# Side-chain swaps in a nanobody against RecX

The target is regulatory protein RecX from Eubacteriales.

Target sequence: MASSRSKELYRVLKAKGYPDDFCRELAYRQLNTDYTATRMLGYLYRISELRIEDVVDEMLAIQSDRNAIIQKKELEQAQAAINRMYREGLGSER

Starting nanobody, numbered sequentially along the chain: EVQLVESGGGLVQAGGSLRLFCAASGFTLSDYAVAWLRQAPGKRREWVAYIFISGFTHYADSVRDRFTISRDNAKNTVSLQMNSLKPEDTAIYFCAAMGNYYDESSGRYLFSMHWGQGTQVTVSS

All structures and binding effects here are computed predictions that only experiments could confirm.

## Tyr109Pro

Problem: Is Tyr109Pro predicted to impair binding to RecX?

Solution: Yes, severely. In the binder's CDR3, the backbone of Tyr109 hydrogen-bonds to target Arg66, whereas the proline design has no reliable pose. Proline restricts backbone geometry, so it may bend the loop away from that bond. The starting design remains the incumbent, the best so far.

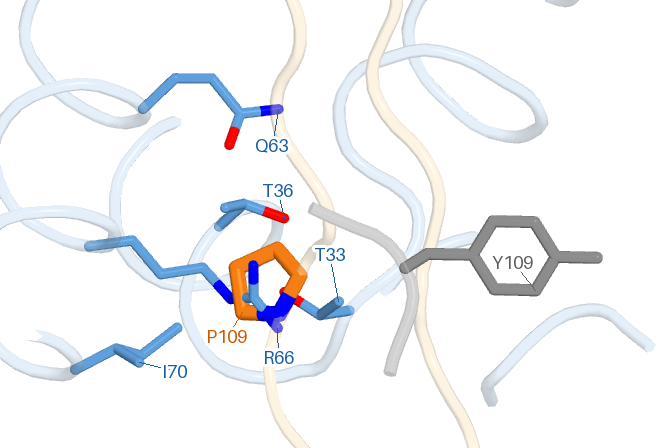
Tyr109Pro laid onto the incumbent's pose, with the old side chain gray, the new one orange and target residues, including Gln63, Arg66 and Ile70, blue. Each close-up shows one of several predicted models, with close polar atoms joined by dashes; only those that persist from model to model count as bonds in the text.

## Phe52Leu

Problem: Does Phe52Leu make the modelled association less stable?

Solution: Yes, far less stable. Phe52 in CDR2 rests against target Phe22 and Glu25, and with leucine no convincing complex emerges. Leucine is also hydrophobic, which suggests that the ring's size or flat shape matters. The incumbent stays.

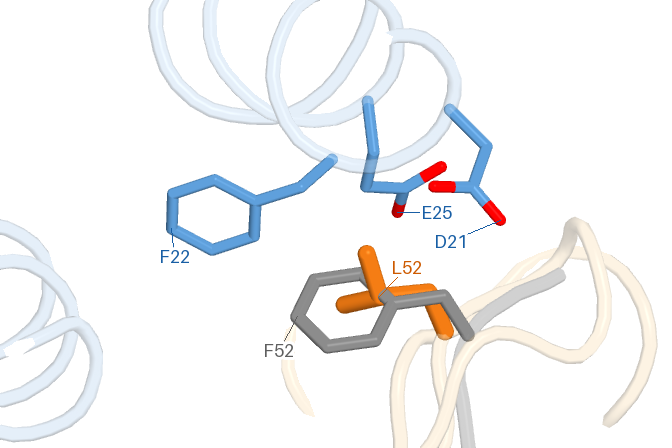
Phe52Leu beside target Asp21, Phe22 and Glu25.

## Phe111Ser

Problem: Is the Phe111Ser design expected to bind better than the incumbent?

Solution: No, it is a far poorer predicted binder and is dropped. Binder Phe111 lies against target Leu60 and Gln63, while its backbone hydrogen-bonds to Asn67. The serine design cannot be placed with confidence, plausibly because a small polar group leaves that helix surface uncovered.

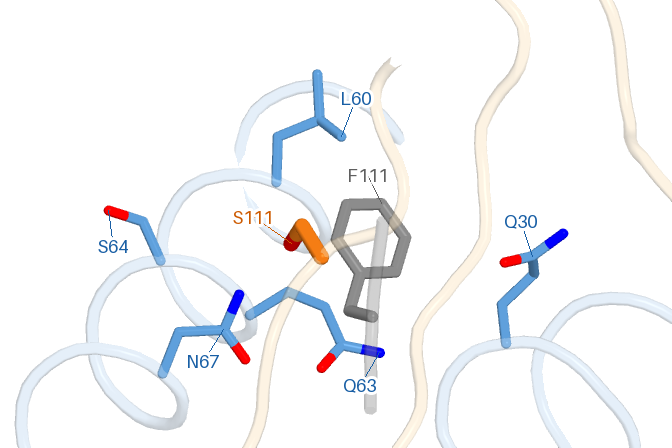
Phe111Ser laid onto the incumbent's pose near target Leu60, Gln63 and Asn67.

## Met113Ile

Problem: Does Met113Ile impair predicted binding?

Solution: Yes, predicted binding is impaired, so methionine stays. Binder Met113 touches target Leu60, while the isoleucine design's pose is uncertain. A flexible, unbranched chain may fit here more easily than one that branches next to the backbone.

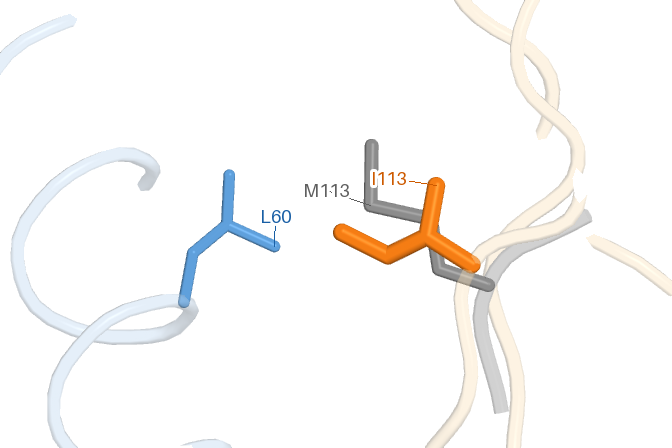
Met113Ile beside target Leu60.

## Phe52Ile and Ile53Gln

Problem: Do Phe52Ile and Ile53Gln make the computed association less stable?

Solution: Yes, much less stable, and neither is kept. Binder Phe52 contacts target Phe22 and Glu25. Binder Ile53 lies along target Glu25 and Arg29, with a backbone hydrogen bond to Glu25. The new design lacks a dependable pose. Losing the ring and adding a polar amide could each weaken packing, but their effects cannot be separated.

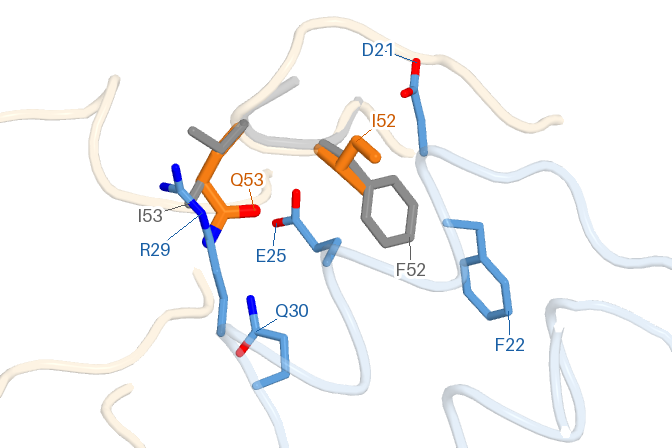
Phe52Ile and Ile53Gln overlaid on the incumbent's pose near target Phe22, Glu25 and Arg29.

## Tyr59Ile and Gly99Ser

Problem: Do Tyr59Ile and Gly99Ser give a better predicted binder than the incumbent?

Solution: No, a far poorer one, which is set aside. Binder Tyr59 only grazes target Glu53, as binder Gly99 does target Gln30, yet the swaps leave no trustworthy pose. Such slight contacts do not explain the loss, though either swap might alter loop shape.

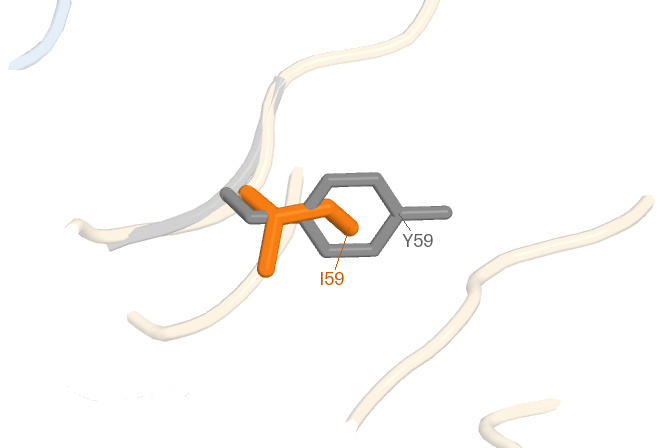
Tyr59Ile overlaid on the incumbent's pose, with no target residue close enough to draw.

## Tyr50Lys and Tyr109Arg

Problem: Are Tyr50Lys and Tyr109Arg expected to impair binding?

Solution: Yes, greatly. Binder Tyr50 sits against target Glu53 and Val56, and the backbone of binder Tyr109 bonds to target Arg66. No clear binding arrangement is found after the swaps. Lysine may lack the ring's packing surface, or the new arginine may repel Arg66. The incumbent stands.

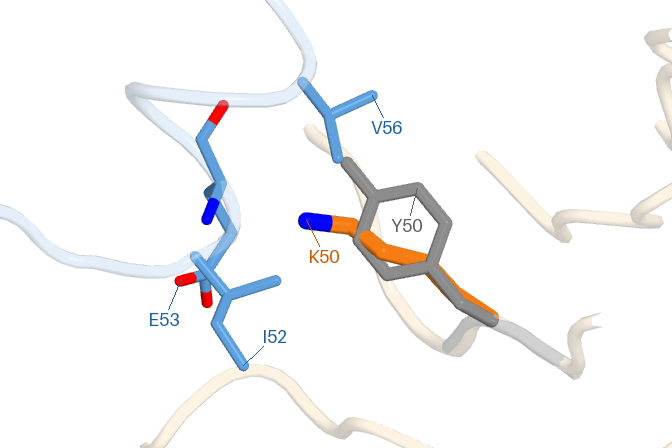
Tyr50Lys laid onto the incumbent's pose near target Ile52, Glu53 and Val56.

## Asn100Tyr

Problem: Does Asn100Tyr make the modelled complex less stable?

Solution: Yes, far less stable, so asparagine stays. Asn100 in CDR3 hydrogen-bonds to the backbone of target Arg29, while the tyrosine design has no reliable placement. A bulky ring probably cannot fit where the short amide reaches the target's main chain.

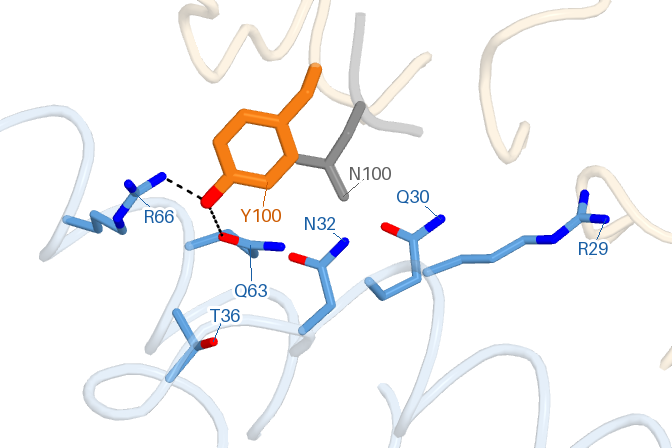
Asn100Tyr with nearby target residues, including Arg29, Gln30 and Asn32.

## Ser105Asp

Problem: Is the Ser105Asp design predicted to bind better than the incumbent?

Solution: No, it is a poorer predicted binder and is not kept. Neither serine nor aspartate at this CDR3 position makes lasting contact with RecX, so the contacts leave the result unexplained.

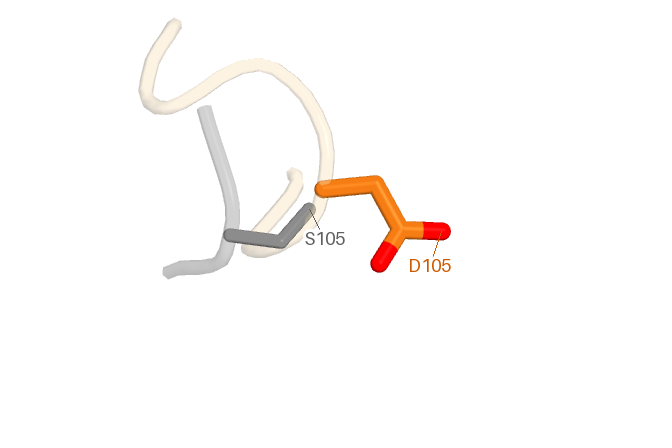
Ser105Asp, with no target residue near enough to draw.

## Ile53Val and Ser106Arg

Problem: Do Ile53Val and Ser106Arg impair computed binding?

Solution: No, they improve it, and this design becomes the incumbent. Binder Val53 still touches target Glu25 and Arg29, although the backbone hydrogen bond to Glu25 is lost. In CDR3, Ser106 has no steady partner, whereas Arg106 reaches target Glu74 and forms a salt bridge. That charge pairing may drive the gain, but neither swap is tested alone.

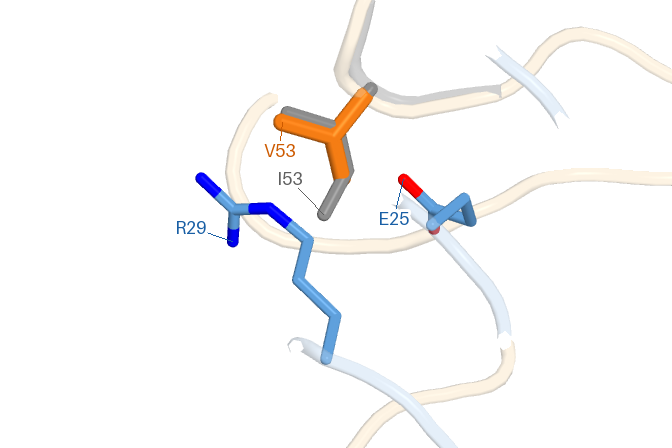
Ile53Val beside target Glu25 and Arg29.

## His58Arg and Phe111Gln

Problem: Do His58Arg and Phe111Gln make the predicted association less stable?

Solution: Yes, by a wide margin, and both are dropped. Binder His58 contacts target Ile52 and Glu53, hydrogen-bonding to the latter, while binder Phe111 covers target Leu60 and Gln63. The new design yields no convincing pose. Arginine may be too long despite its complementary charge, or glutamine too polar to replace the ring.

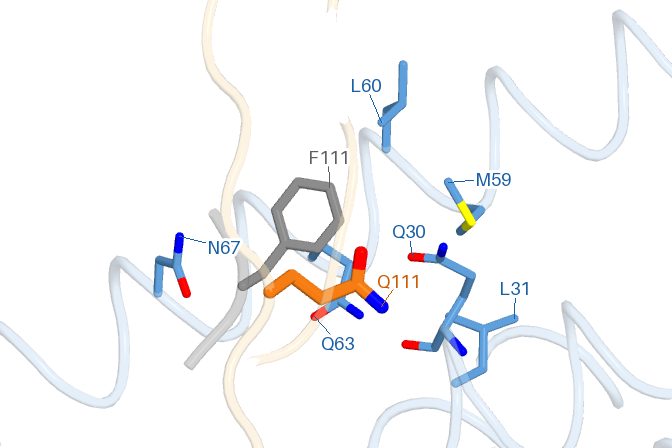
Phe111Gln overlaid on the incumbent's pose near target Met59, Leu60, Gln63 and Asn67.

## Val53Ala

Problem: Does Val53Ala give a better predicted binder than the incumbent?

Solution: No, a poorer one, so valine stays. Binder Val53 presses against target Glu25 and Arg29, which alanine scarcely reaches. Target Glu53 also loses its packing with binder Tyr50 and its hydrogen bond with binder His58. Some nonpolar bulk at binder position 53 thus seems to help seat CDR2.

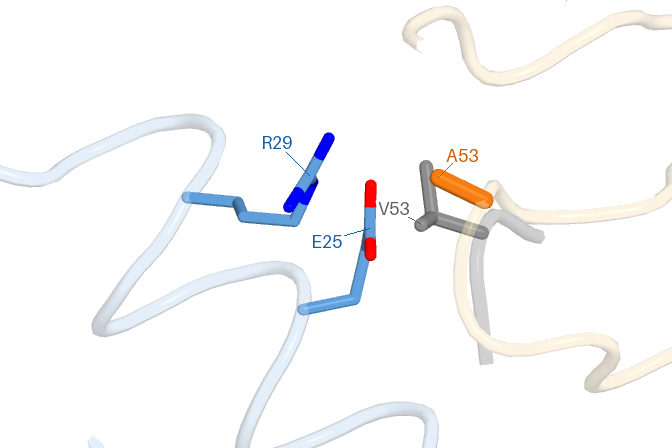
Val53Ala beside target Glu25 and Arg29.

## Phe56Val and Phe111Gly

Problem: Are Phe56Val and Phe111Gly predicted to impair binding?

Solution: Yes, severely. Binder Phe56 nestles among target Pro19, Asp21, Phe22 and Ile52, and binder Phe111 meets target Leu60 and Gln63. Without these rings the design cannot be placed reliably. Lost hydrophobic packing is a likely cause, though each swap's share is unknown. The incumbent holds.

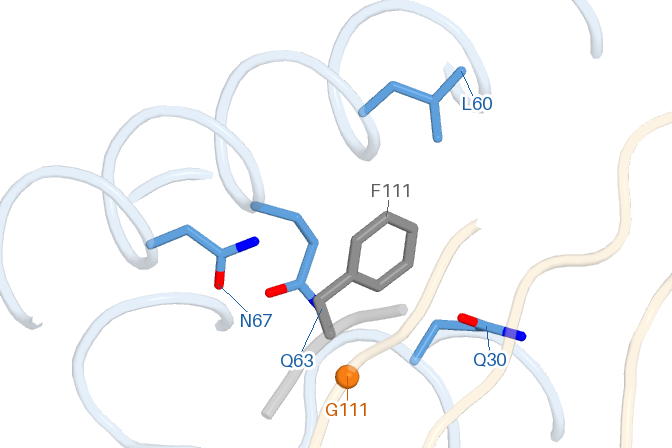
Phe111Gly laid onto the incumbent's pose near target Gln30, Leu60, Gln63 and Asn67.

## Val53Gln and Phe111Tyr

Problem: Do Val53Gln and Phe111Tyr make the modelled association less stable?

Solution: Yes, far less stable, and neither carries forward. Binder Val53 contacts target Glu25 and Arg29, and binder Phe111 contacts target Leu60 and Gln63, but after the swaps the pose is uncertain. Both put polar groups at packing sites, where burying them may be costly. This pair cannot show whether tyrosine alone would be tolerated.

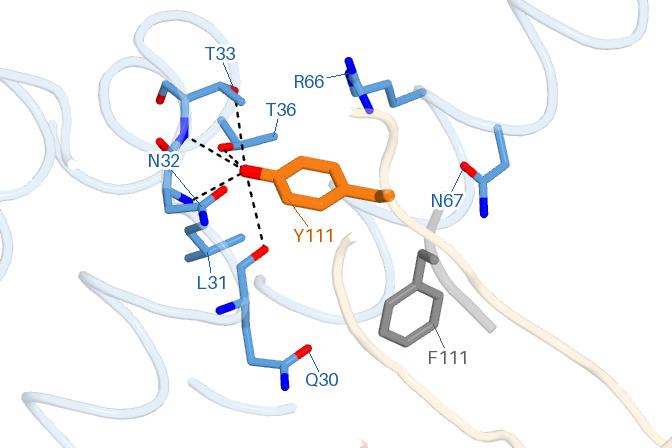
Phe111Tyr with nearby target residues, including Gln30, Asn32, Arg66 and Asn67.

## Val53Ile and Met98Phe

Problem: Is the design with Val53Ile and Met98Phe expected to bind better than the incumbent?

Solution: Yes, it is the better predicted binder and becomes the incumbent. In CDR3, Met98 touches only target Leu60, whereas Phe98 spans target Val56, Met59 and Leu60. Binder Ile53 keeps the packing on target Glu25 and Arg29 and regains its backbone hydrogen bond to Glu25. Binder Phe52 also now reaches target Val56, and the backbone of binder Ser54 bonds to target Glu25. The new ring plausibly covers the hydrophobic helix face more fully, but the credit belongs to the pair.

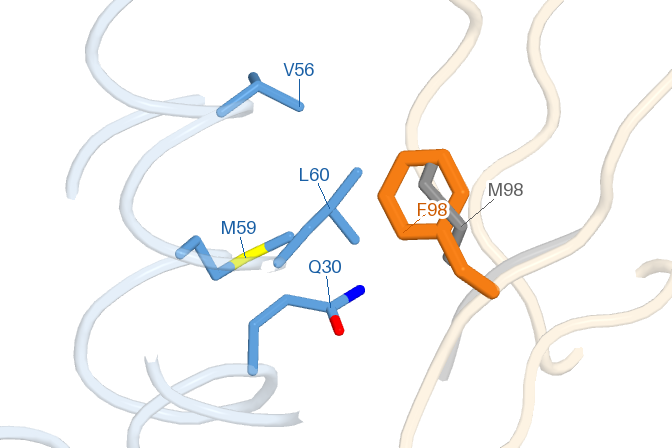
Met98Phe beside target Gln30, Val56, Met59 and Leu60.

## Phe52Tyr and His58Leu

Problem: Do Phe52Tyr and His58Leu impair predicted binding?

Solution: Yes, greatly, and both are discarded. Binder Phe52 sits among target Phe22, Glu25 and Val56, while binder His58 touches target Ile52 and hydrogen-bonds to Glu53. No dependable pose remains after the swaps. The added hydroxyl may crowd a largely nonpolar site, and leucine's side chain cannot hydrogen-bond, so either could be responsible.

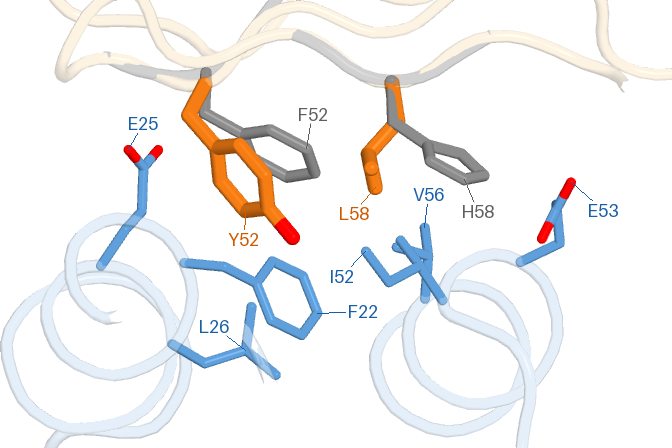
Phe52Tyr and His58Leu overlaid on the incumbent's pose near target Phe22, Glu25, Ile52, Glu53 and Val56.

## Tyr101Leu

Problem: Does Tyr101Leu make the computed association less stable?

Solution: No, it becomes more stable in the prediction, and the swap is kept. Neither tyrosine nor leucine at this CDR3 position contacts RecX steadily, but the neighbouring binder Asn100 changes its interactions. It gives up a hydrogen bond to the backbone of target Gln30, bonds to Gln30 through its own backbone, packs against it and gains a hydrogen bond to target Asn32. The benefit therefore seems indirect, perhaps arising from how the loop settles.

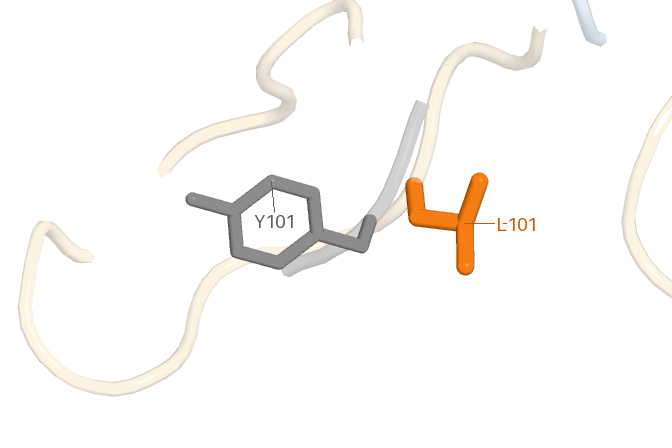
Tyr101Leu, with no target residue close enough to draw.

## The resulting design

The best design overall carries Met98Phe, Tyr101Leu and Ser106Arg, with isoleucine back at position 53. It is predicted to bind far better than the start, and its interface is modelled with confidence.

Final sequence: EVQLVESGGGLVQAGGSLRLFCAASGFTLSDYAVAWLRQAPGKRREWVAYIFISGFTHYADSVRDRFTISRDNAKNTVSLQMNSLKPEDTAIYFCAAFGNLYDESRGRYLFSMHWGQGTQVTVSS

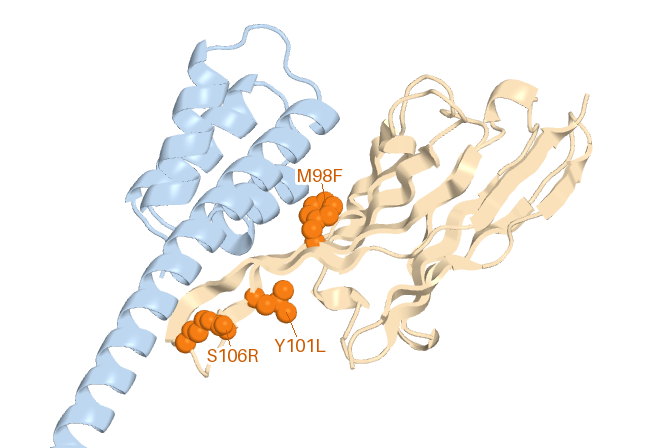
The whole final complex, with the target pale blue, the binder pale orange and the Met98Phe, Tyr101Leu and Ser106Arg side chains as orange spheres.

## What RecX wants from a binder

The predictions favor hydrophobic cover for target Phe22 and the helix face bearing Ile52, Val56, Met59 and Leu60. The binder supplies this with phenylalanines at 52, 56, 98 and 111, supported by Tyr50, Met113 and framework Trp47. Single swaps give the clearest support to Phe52, Phe111 and Met113. Binder position 53 appears to suit isoleucine or valine, lying against target Glu25 and Arg29.

Around this core, the favored designs have matched polar partners: binder His58 with target Glu53, a compact binder Asn100 with target Arg29, Gln30 and Asn32, and binder Arg106 with target Glu74. The binder's backbone at 109 and 111 bonds to target Arg66 and Asn67, respectively, and leucine is preferred to tyrosine at 101.

The predictions disfavor smaller side chains in place of the binder's rings at 52 and 111, as well as alanine at 53, tyrosine at 100, aspartate at 105, proline at 109 and isoleucine at 113. New polar or charged groups at packing positions also look unfavorable, although that evidence comes mostly from paired swaps.